Shaping a minibinder for a Methylibium GAF domain

An arginine, offering both a charged tip and a long nonpolar stem, stood beside a pair of histidines on one helix of the target, a GAF domain-containing protein from Methylibium. Another helix, a strand and nearby loops completed the site for a 65-residue minibinder. All structures and binding outcomes described here were computed, and none was measured in an experiment.

Target sequence: MPSELLSAPGRRALARIRHCVHLHEQELLGLDDFFSQALPVLAEGLGCDRVSVWTYSQRGPQQALHCERLHHAGHDATPLPPLVEQQHPDYFRELDRWGILSANDAQSHPALRSMREAYLLPHDIHSLLDVPFAVNGRRTGLLCGEQTGAPVEWSATQISLMRQAGVIGSLLMHRLQGRARRPDALRFAG

Starting binder sequence: MKDKTISELIDLILSTDSEEEFADLLFAVLVKADENERTRRDEEDPFDDEDFDEILEYYERNFFR

Predicted complex (target, then binder):
């Protein structure tokens, strides 16, 4: 996706997310503080009222997604319950097959049927945009944007913003893995 | 890293064959871009959306299955 497709709010959102990366690198933000500042900025750039970040895990043969943080504009929010592939097989299949779930009408989307009654309807979620991201070719996380109250149509610029934010998420996860191992020297091999 | 321009860092990114180096270099770009914006050096050493797209395409081609 060419970046000239980003809207001005999208470009401002990425600039603000870069600032959160800077503060995190200086250790002025912990990881939880990073997400608490970055997710609202992403929601503003997308023009939707809910954004969440999730991590993938594997339990035996089943994938699962765990909510690390949820931002819901104007509300206090806590992380959502995990999603397990056995309970939501069409949802995970859609993500596995296409690398994205873009649902302008979430409540009628076939891949989301298993969560309609317990999740979409009670939270009044009408549109959903899920973009997984990977580290070293393995899916490690997912960004989710959701709109309540009335549906929206996800544009190419909104999808591009989510994919770019996802790459930043990949970098963050990759560096956290590297820091846990304490690599010697700040210089790069090469 | 601290003494390299964003353009120089991007050149290194687009030639690295190590995902670990790629991640570290891109992180340095993001930090420097923020520093430049805050000190008003962004017009001298810019990091724009086209730069990010080029980096993303390189990542997808070389490191993302």
């Amino acid at each position: 996706m060419p970046s000239e497709l980003l809207s001005a709010p999208g470009r401002r959102a990425l600039a603000r997310i870069r600032h959160c990366v800077h503060l995190h690198e200086q250790e002025l933000l912990g990881l939880d503080d990073f997400f608490s500042q970055a997710l609202p900025v992403l929601a503003e750039g997308l023009g939707c009222d809910r954004v969440s970040v999730w991590t993938y895990s594997q339990r035996g043969p089943q994938q699962a997604l765990h909510c690390e943080r949820l931002h819901h504009a104007g509300h206090d929010a806590t992380p959502l319950p995990p999603l397990v592939e056995q309970q939501h097989p069409d949802y995970f299949r859609e993500l596995d097959r296409w690398g994205i779930l873009s649902a302008n009408d979430a409540q009628s989307h076939p891949a989301l049927r298993s969560m309609r009654e317990a999740y979409l309807l009670p939270h009044d979620i009408h549109s959903l945009l899920d973009v997984p991201f990977a580290v070293n070719g393995r899916r490690t996380g997912l960004l989710c944007g959701e709109q309540t109250g009335a549906p929206v149509e996800w544009s190419a610029t909104q999808i591009s913003l989510m994919r770019q934010a996802g790459v930043i998420g990949s970098l963050l996860m990759h560096r956290l893995q590297g820091r846990a191992r304490r690599p010697d020297a700040l210089r790069f091999a090469g | 890293m601290k003494d390299k321009t964003i353009s120089e860092l991007i050149d290194l990114i687009l030639s690295t064959d190590s995902e670990e180096e790629f991640a570290d270099l891109l992180f340095a770009v993001l930090v420097k871009a923020d520093e430049n914006e805050r000190t008003r050096r962004d017009e001298e050493d810019p990091f724009d959306d086209e730069d990010f797209d080029e980096i993303l395409e390189y990542y997808e081609r070389n490191f993302f299955r």

At the start, the binder's second helix lay across that arginine, target Arg18, and reached target His19, His22, Leu171 and His174. Its third helix met target Ala134, Arg163 and Val167. Each candidate was made from the best design so far and compared with it, and changes were carried forward only when they improved the ranking.

The first candidate combined p.Leu26Phe, p.Phe27Tyr and p.Asp34Gln in the second helix and ranked far worse. Binder Leu26 had rested on target Leu171, binder Phe27 against target Val21, Glu25 and Arg175, and binder Asp34 had hydrogen-bonded to target His19. Larger side chains may have crowded this face, or the lost charge may have mattered, but the candidate could not be placed reliably on the target.

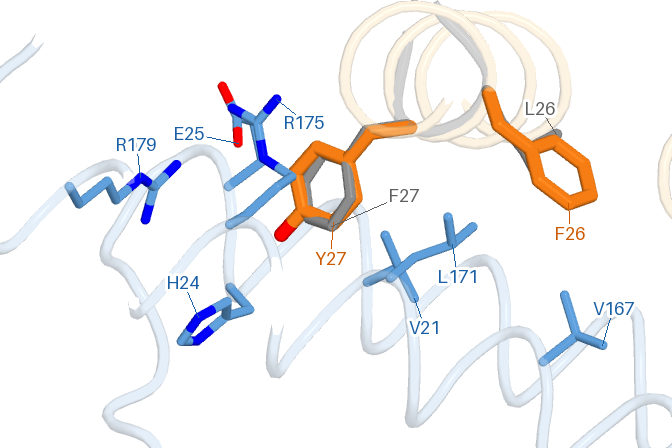
The changes p.Phe27Tyr and p.Leu26Phe are laid onto the earlier pose near target Val21, Glu25, Leu171 and Arg175, with old side chains gray, new ones orange and target residues blue. These views use one predicted model apiece and draw its polar contacts as dashes; only those that persist from model to model count as bonds in the text.

With p.Asp49Val and p.Tyr59Asp in the third helix and p.Arg65Ser at the chain's end, predicted affinity fell. Binder Asp49 had lain against target Ser3, Leu6 and Arg11, binder Tyr59 had hydrogen-bonded to the backbone of target Ala134, and binder Arg65 had only grazed target Gly137. The new arrangement was uncertain, although valine could not have complemented the arginine's charge, and aspartate lacked tyrosine's reach and hydroxyl group.

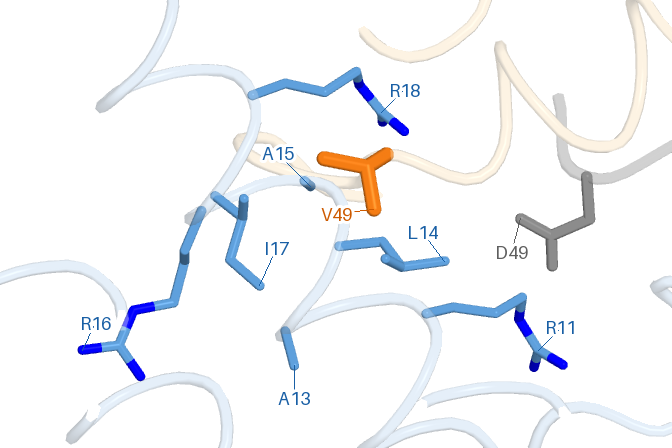
The change p.Asp49Val is laid onto the earlier pose, with target Arg11, Leu14 and Arg18.

The set p.Glu21Leu, p.Phe47Tyr and p.Glu60Phe was predicted to weaken binding greatly. In the binder, second-helix Glu21 had made no lasting contact, loop residue Phe47 had brushed target Arg18, and third-helix Glu60 had formed a salt bridge with target Arg163. Losing that charge pair was a plausible cause, though no dependable model of the complex emerged.

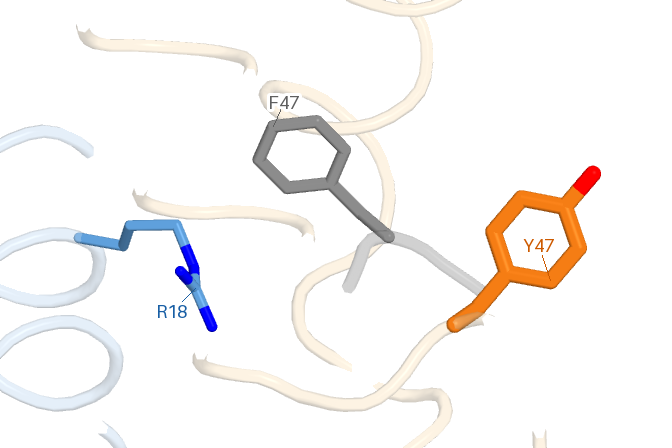
The change p.Phe47Tyr is laid onto the earlier pose beside target Arg18.

A candidate carrying p.Ala23Tyr, p.Arg40Gly and p.Arg65His ranked far better and became the best design so far. On the binder's second helix, Ala23 had touched only target His174. Tyrosine kept that contact, spread over target Ser170 and Leu171, and hydrogen-bonded to the backbone of target Ala134. Binder Tyr59 also gained contact with target Val167, while binder Leu56 moved from that valine to target Arg163. In the binder's loops, position 40 stayed clear of the target and position 65 still grazed target Gly137. A ring bridging the target's helix and strand was the likeliest explanation, but it was never tested alone.

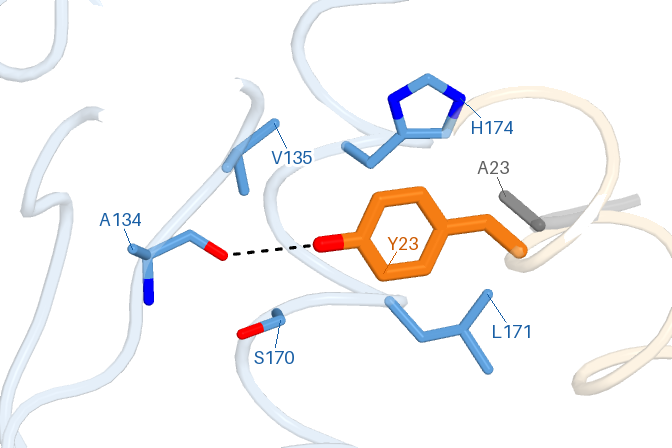
The change p.Ala23Tyr is shown with target Ala134, Ser170, Leu171 and His174.

Together, p.Leu30Met, p.Glu37Val and p.Phe63Tyr were predicted to diminish binding sharply. Binder Leu30, in the second helix, had nestled among target Arg18, Val21 and Ile168, whereas methionine met target Ser170. Further along, binder position 37 lost its faint contacts, and third-helix position 63 brushed target His22 instead of Gly137. The whole binder sat differently, suggesting that the branched leucine had helped to seat it between the target's helices.

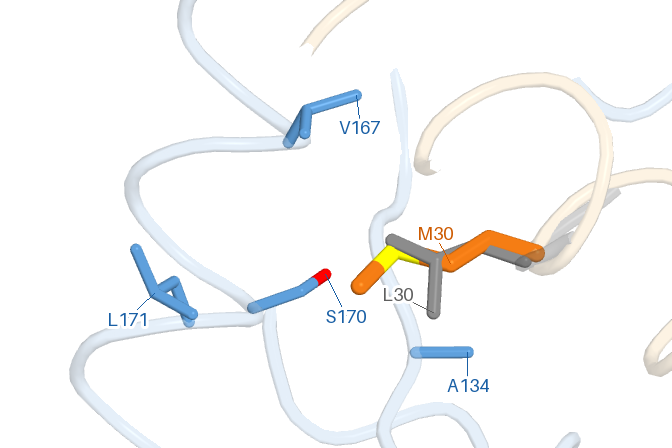
The change p.Leu30Met is shown near target Val167, Ser170 and Leu171, with the old binder laid onto the new pose.

On its own, p.Asp53Glu in the third helix left predicted affinity about the same. The longer acid gave up aspartate's contact with target Leu5, and binder Phe52 drew away from target Leu14. Neither contact appeared essential, and the change was not kept.

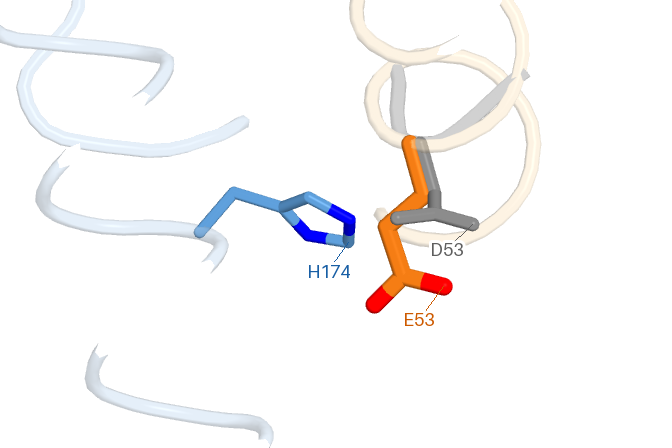
The change p.Asp53Glu is shown with target His174, the old binder laid onto the new pose.

The single change p.Phe27Leu in the second helix was predicted to strengthen binding and was carried forward. Leucine retained the ring's contacts with target Glu25, Leu171 and Arg175 but no longer reached target Val21, and binder Arg38 lost a hydrogen bond to target His19. These losses did not explain the gain, although a smaller hydrophobic side chain may simply have fitted more comfortably.

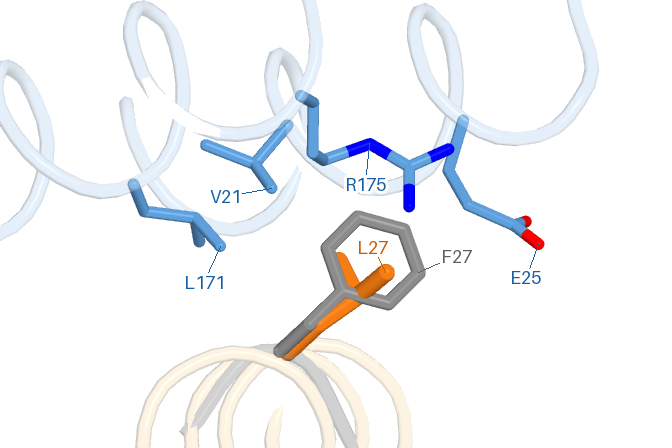
The change p.Phe27Leu is shown among target Val21, Glu25, Leu171 and Arg175.

Combining p.Glu37Met, p.Glu50Arg and p.Phe64Gly gave a candidate that ranked worse. Binder Glu37 had by now formed a salt bridge with target Arg18, which methionine exchanged for contact with target Ala15. In the binder's third helix, position 50 lost its light touch on target Ser3 and Leu5, and glycine removed the ring that had covered target Ala134. Either the missing charge pair or the missing ring could have been responsible.

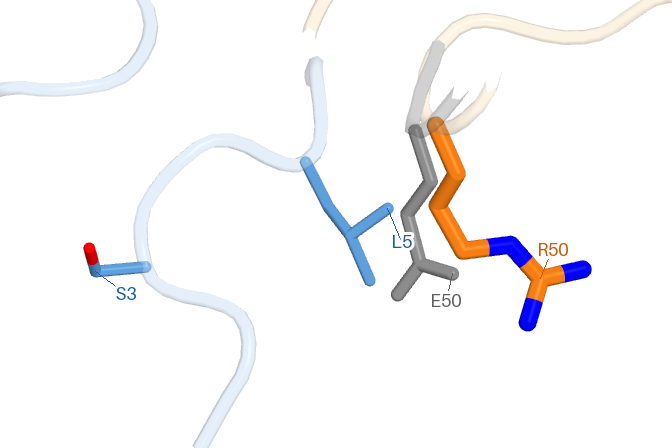
The change p.Glu50Arg is shown with target Ser3 and Leu5.

After p.Tyr58Phe, the ranking was essentially unchanged. Neither ring at this third-helix position made lasting contact with the target, so removing the hydroxyl apparently cost the interface nothing. Tyrosine stayed.

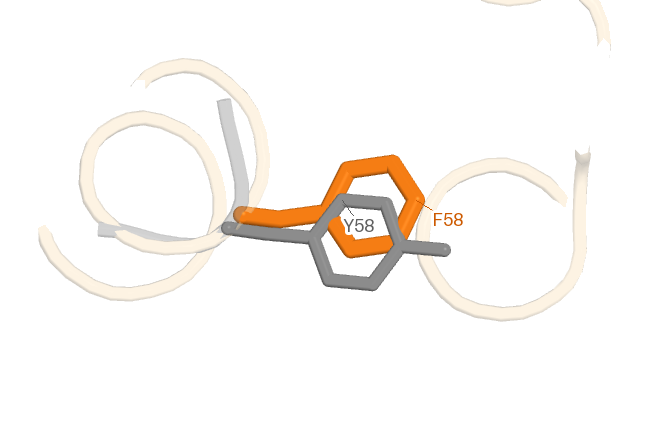
The change p.Tyr58Phe is shown with no target residue near enough to draw.

The second-helix changes p.Tyr23Lys, p.Asp34Glu and p.Glu35Arg made predicted affinity fall steeply. Binder Tyr23 had linked target Ala134 to the helix bearing target Leu171, binder Asp34 had hydrogen-bonded to target His19 and His22, and binder Glu35 had leaned on the latter histidine. No trustworthy placement was found. Removing the ring, lengthening the acid and adding positive charge near an arginine-rich surface could each have contributed.

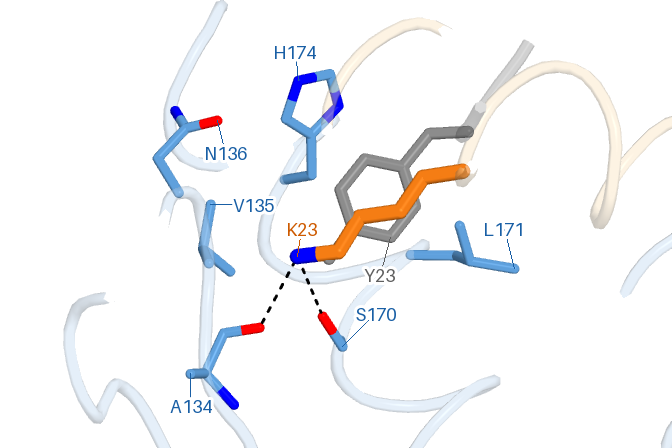
The change p.Tyr23Lys is shown with target Ala134, Ser170, Leu171 and His174.

A candidate with p.Glu19Leu, p.Asp49Val and p.Phe52Val was predicted to weaken binding. At second-helix position 19, a hydrogen bond to the backbone of target Asn136 became simple packing. In the third helix, binder Val49 still touched target Leu5 and Leu6 but lacked aspartate's bond to the Leu6 backbone and its salt bridge with target Arg11. Binder Val52 reached target Gln164 but, unlike phenylalanine, not Ile168. Packing also loosened elsewhere, and a new hydrogen bond from binder Tyr23 to target Ser170 apparently did not compensate.

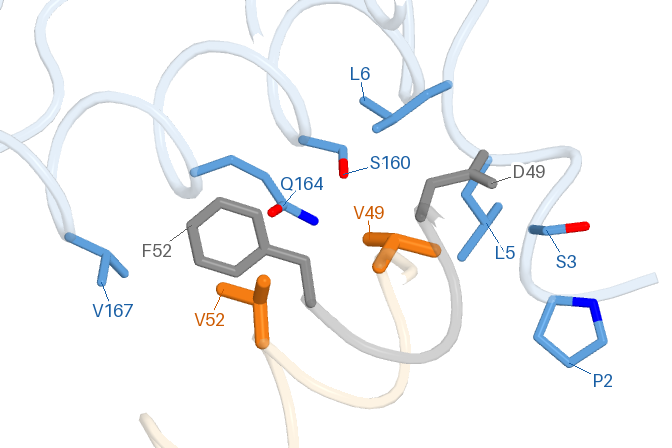
The changes p.Asp49Val and p.Phe52Val are shown with target Leu5, Leu6, Gln164 and Val167.

With p.Tyr23Arg, p.Leu26Ala and p.Ala33Gly, all in the second helix, the design ranked far worse. Arginine still lay on target Leu171 and His174 but lost tyrosine's hold on target Ala134 and Ser170. Binder Ala26 offered target Leu171 a smaller surface, and binder Gly33 no longer brushed target Arg18. The binder shifted, and its Leu27 parted from target Arg175. Poorer packing and a helix made more flexible by glycine were both possible causes.

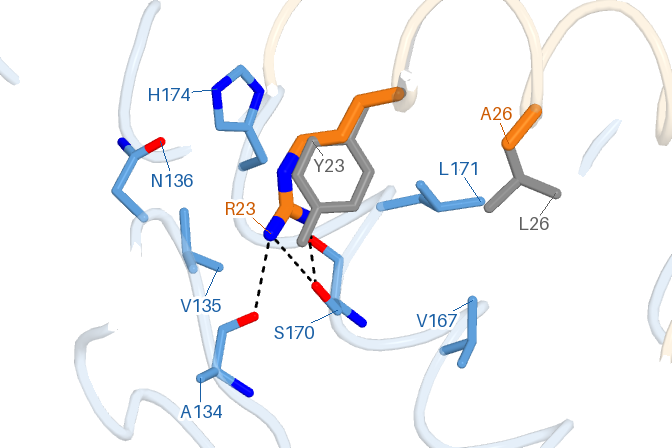
The changes p.Tyr23Arg and p.Leu26Ala are shown with target Ala134, Ser170, Leu171 and His174.

By itself, p.Asp34Gly was predicted to diminish binding severely. The second-helix aspartate had fitted against target Arg18, His19 and His22, hydrogen-bonding to the histidines, and glycine preserved none of this. Here the loss could be assigned to one position. A short acid probably suited this cluster of hydrogen-bond donors and positive charge, although glycine may also have destabilized the helix.

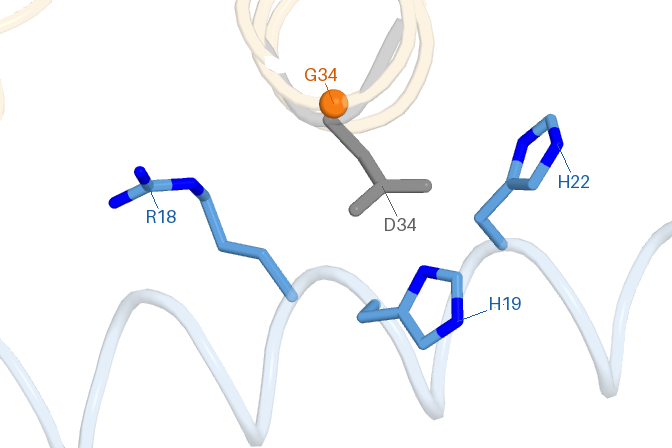
The change p.Asp34Gly is shown with target Arg18, His19 and His22.

When p.Glu19Ser, p.Asp53Glu and p.His65Arg were made together, predicted affinity rose, giving a new best design so far. Binder Ser19 hydrogen-bonded to target Asn136, whose backbone glutamate had bound. Binder Glu53 kept contact with target Leu5 and added a salt bridge with target Arg163, while the restored terminal arginine grazed target Gly137 and Arg139. Binder Glu20 and Tyr23 gained hydrogen bonds to target His174 and Ser170, respectively. Because p.Asp53Glu alone had been neutral, the gain probably depended on the other changes or on the combination.

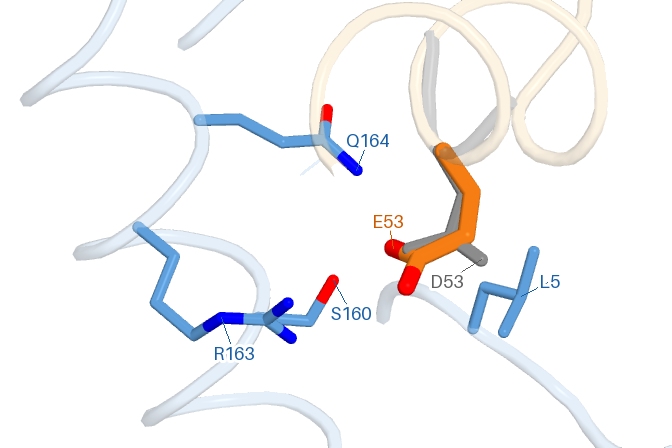
The change p.Asp53Glu is shown with target Leu5, Ser160, Arg163 and Gln164.

Introducing p.Glu20Ile into the second helix made little difference to predicted binding. Isoleucine only skimmed target His174, where glutamate had made a hydrogen bond, and binder Glu50 gained contact with target Ser3. The bond seemed dispensable, but glutamate was retained.

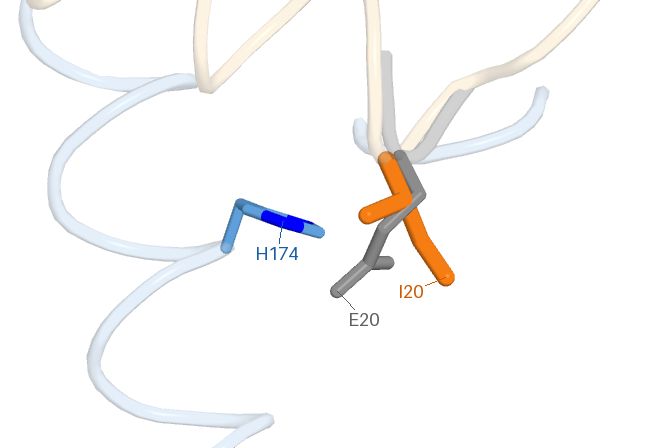
The change p.Glu20Ile is shown beside target His174.

The candidate bearing p.Glu37Phe ranked about level with the best design so far and was set aside. The salt bridge from the second helix to target Arg18 vanished, and the ring found no steady partner. Surface charge pairs often contribute little because water competes for them, and this result suggested that the earlier setback involving p.Glu37Met owed more to its companion changes.

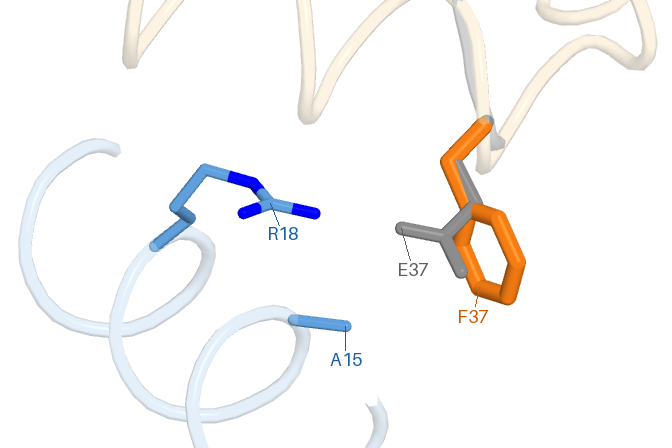
The change p.Glu37Phe is shown with target Ala15 and Arg18.

Reversing a third-helix charge with p.Glu53Arg left predicted affinity roughly where it was, and the change was not adopted. The salt bridge with target Arg163 was lost, and arginine only brushed target Leu5 and Gln164. Binder Phe52 and Leu56 gained contacts with target Leu14 and Gln164, respectively, so either these compensated or the bridge had mattered little.

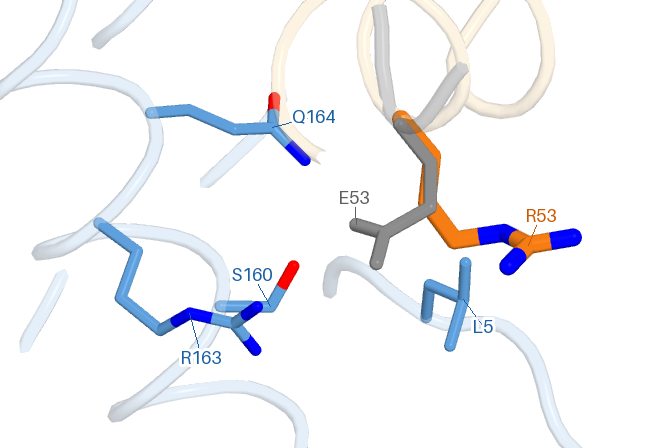
The change p.Glu53Arg is shown with target Leu5, Arg163 and Gln164.

The best design overall carried p.Glu19Ser, p.Ala23Tyr, p.Phe27Leu, p.Arg40Gly and p.Asp53Glu. It ranked far better than the start, and its interface was predicted with confidence.

Final binder sequence: MKDKTISELIDLILSTDSSEEFYDLLLAVLVKADENERTGRDEEDPFDDEDFEEILEYYERNFFR

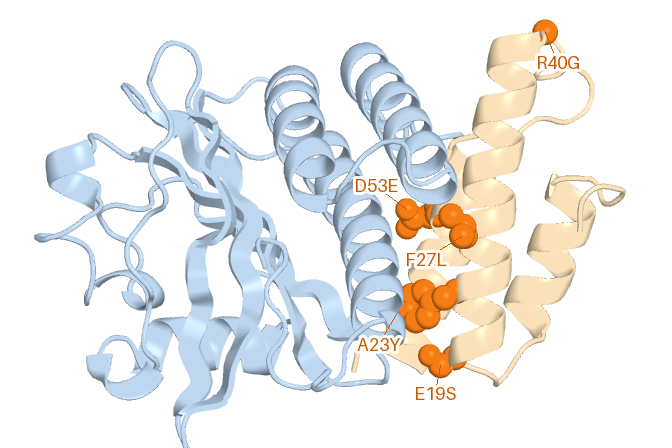
The whole final complex is shown with the target pale blue, the binder pale orange and side chains that differ from the start as orange spheres.

For this target, the predictions favored a binder helix with a hydrophobic middle and hydrogen-bonding anchors on either side. The clearest anchor was aspartate at binder position 34, facing target Arg18, His19 and His22. The other, supported only by combined changes, was tyrosine at position 23, lying over target Leu171 and His174 and bonding to target Ala134 and Ser170. Between them, leucine was preferred to phenylalanine at position 27, and leucines remained at 26 and 30. Serine at position 19 was compatible with target Asn136.

Along the binder's third helix, the predictions more tentatively favored acids at positions 49 and 60, opposite target Arg11 and Arg163, and aromatic side chains at 52, 59 and 64. Binder positions 20, 37, 53 and 58 tolerated the single changes tried, so not every modelled hydrogen bond or salt bridge needed protecting. The predictions argued against stripping away the aspartate at 34, putting a basic residue at 23, disturbing the leucines at 26 and 30, or sacrificing the third helix's favored acids and rings.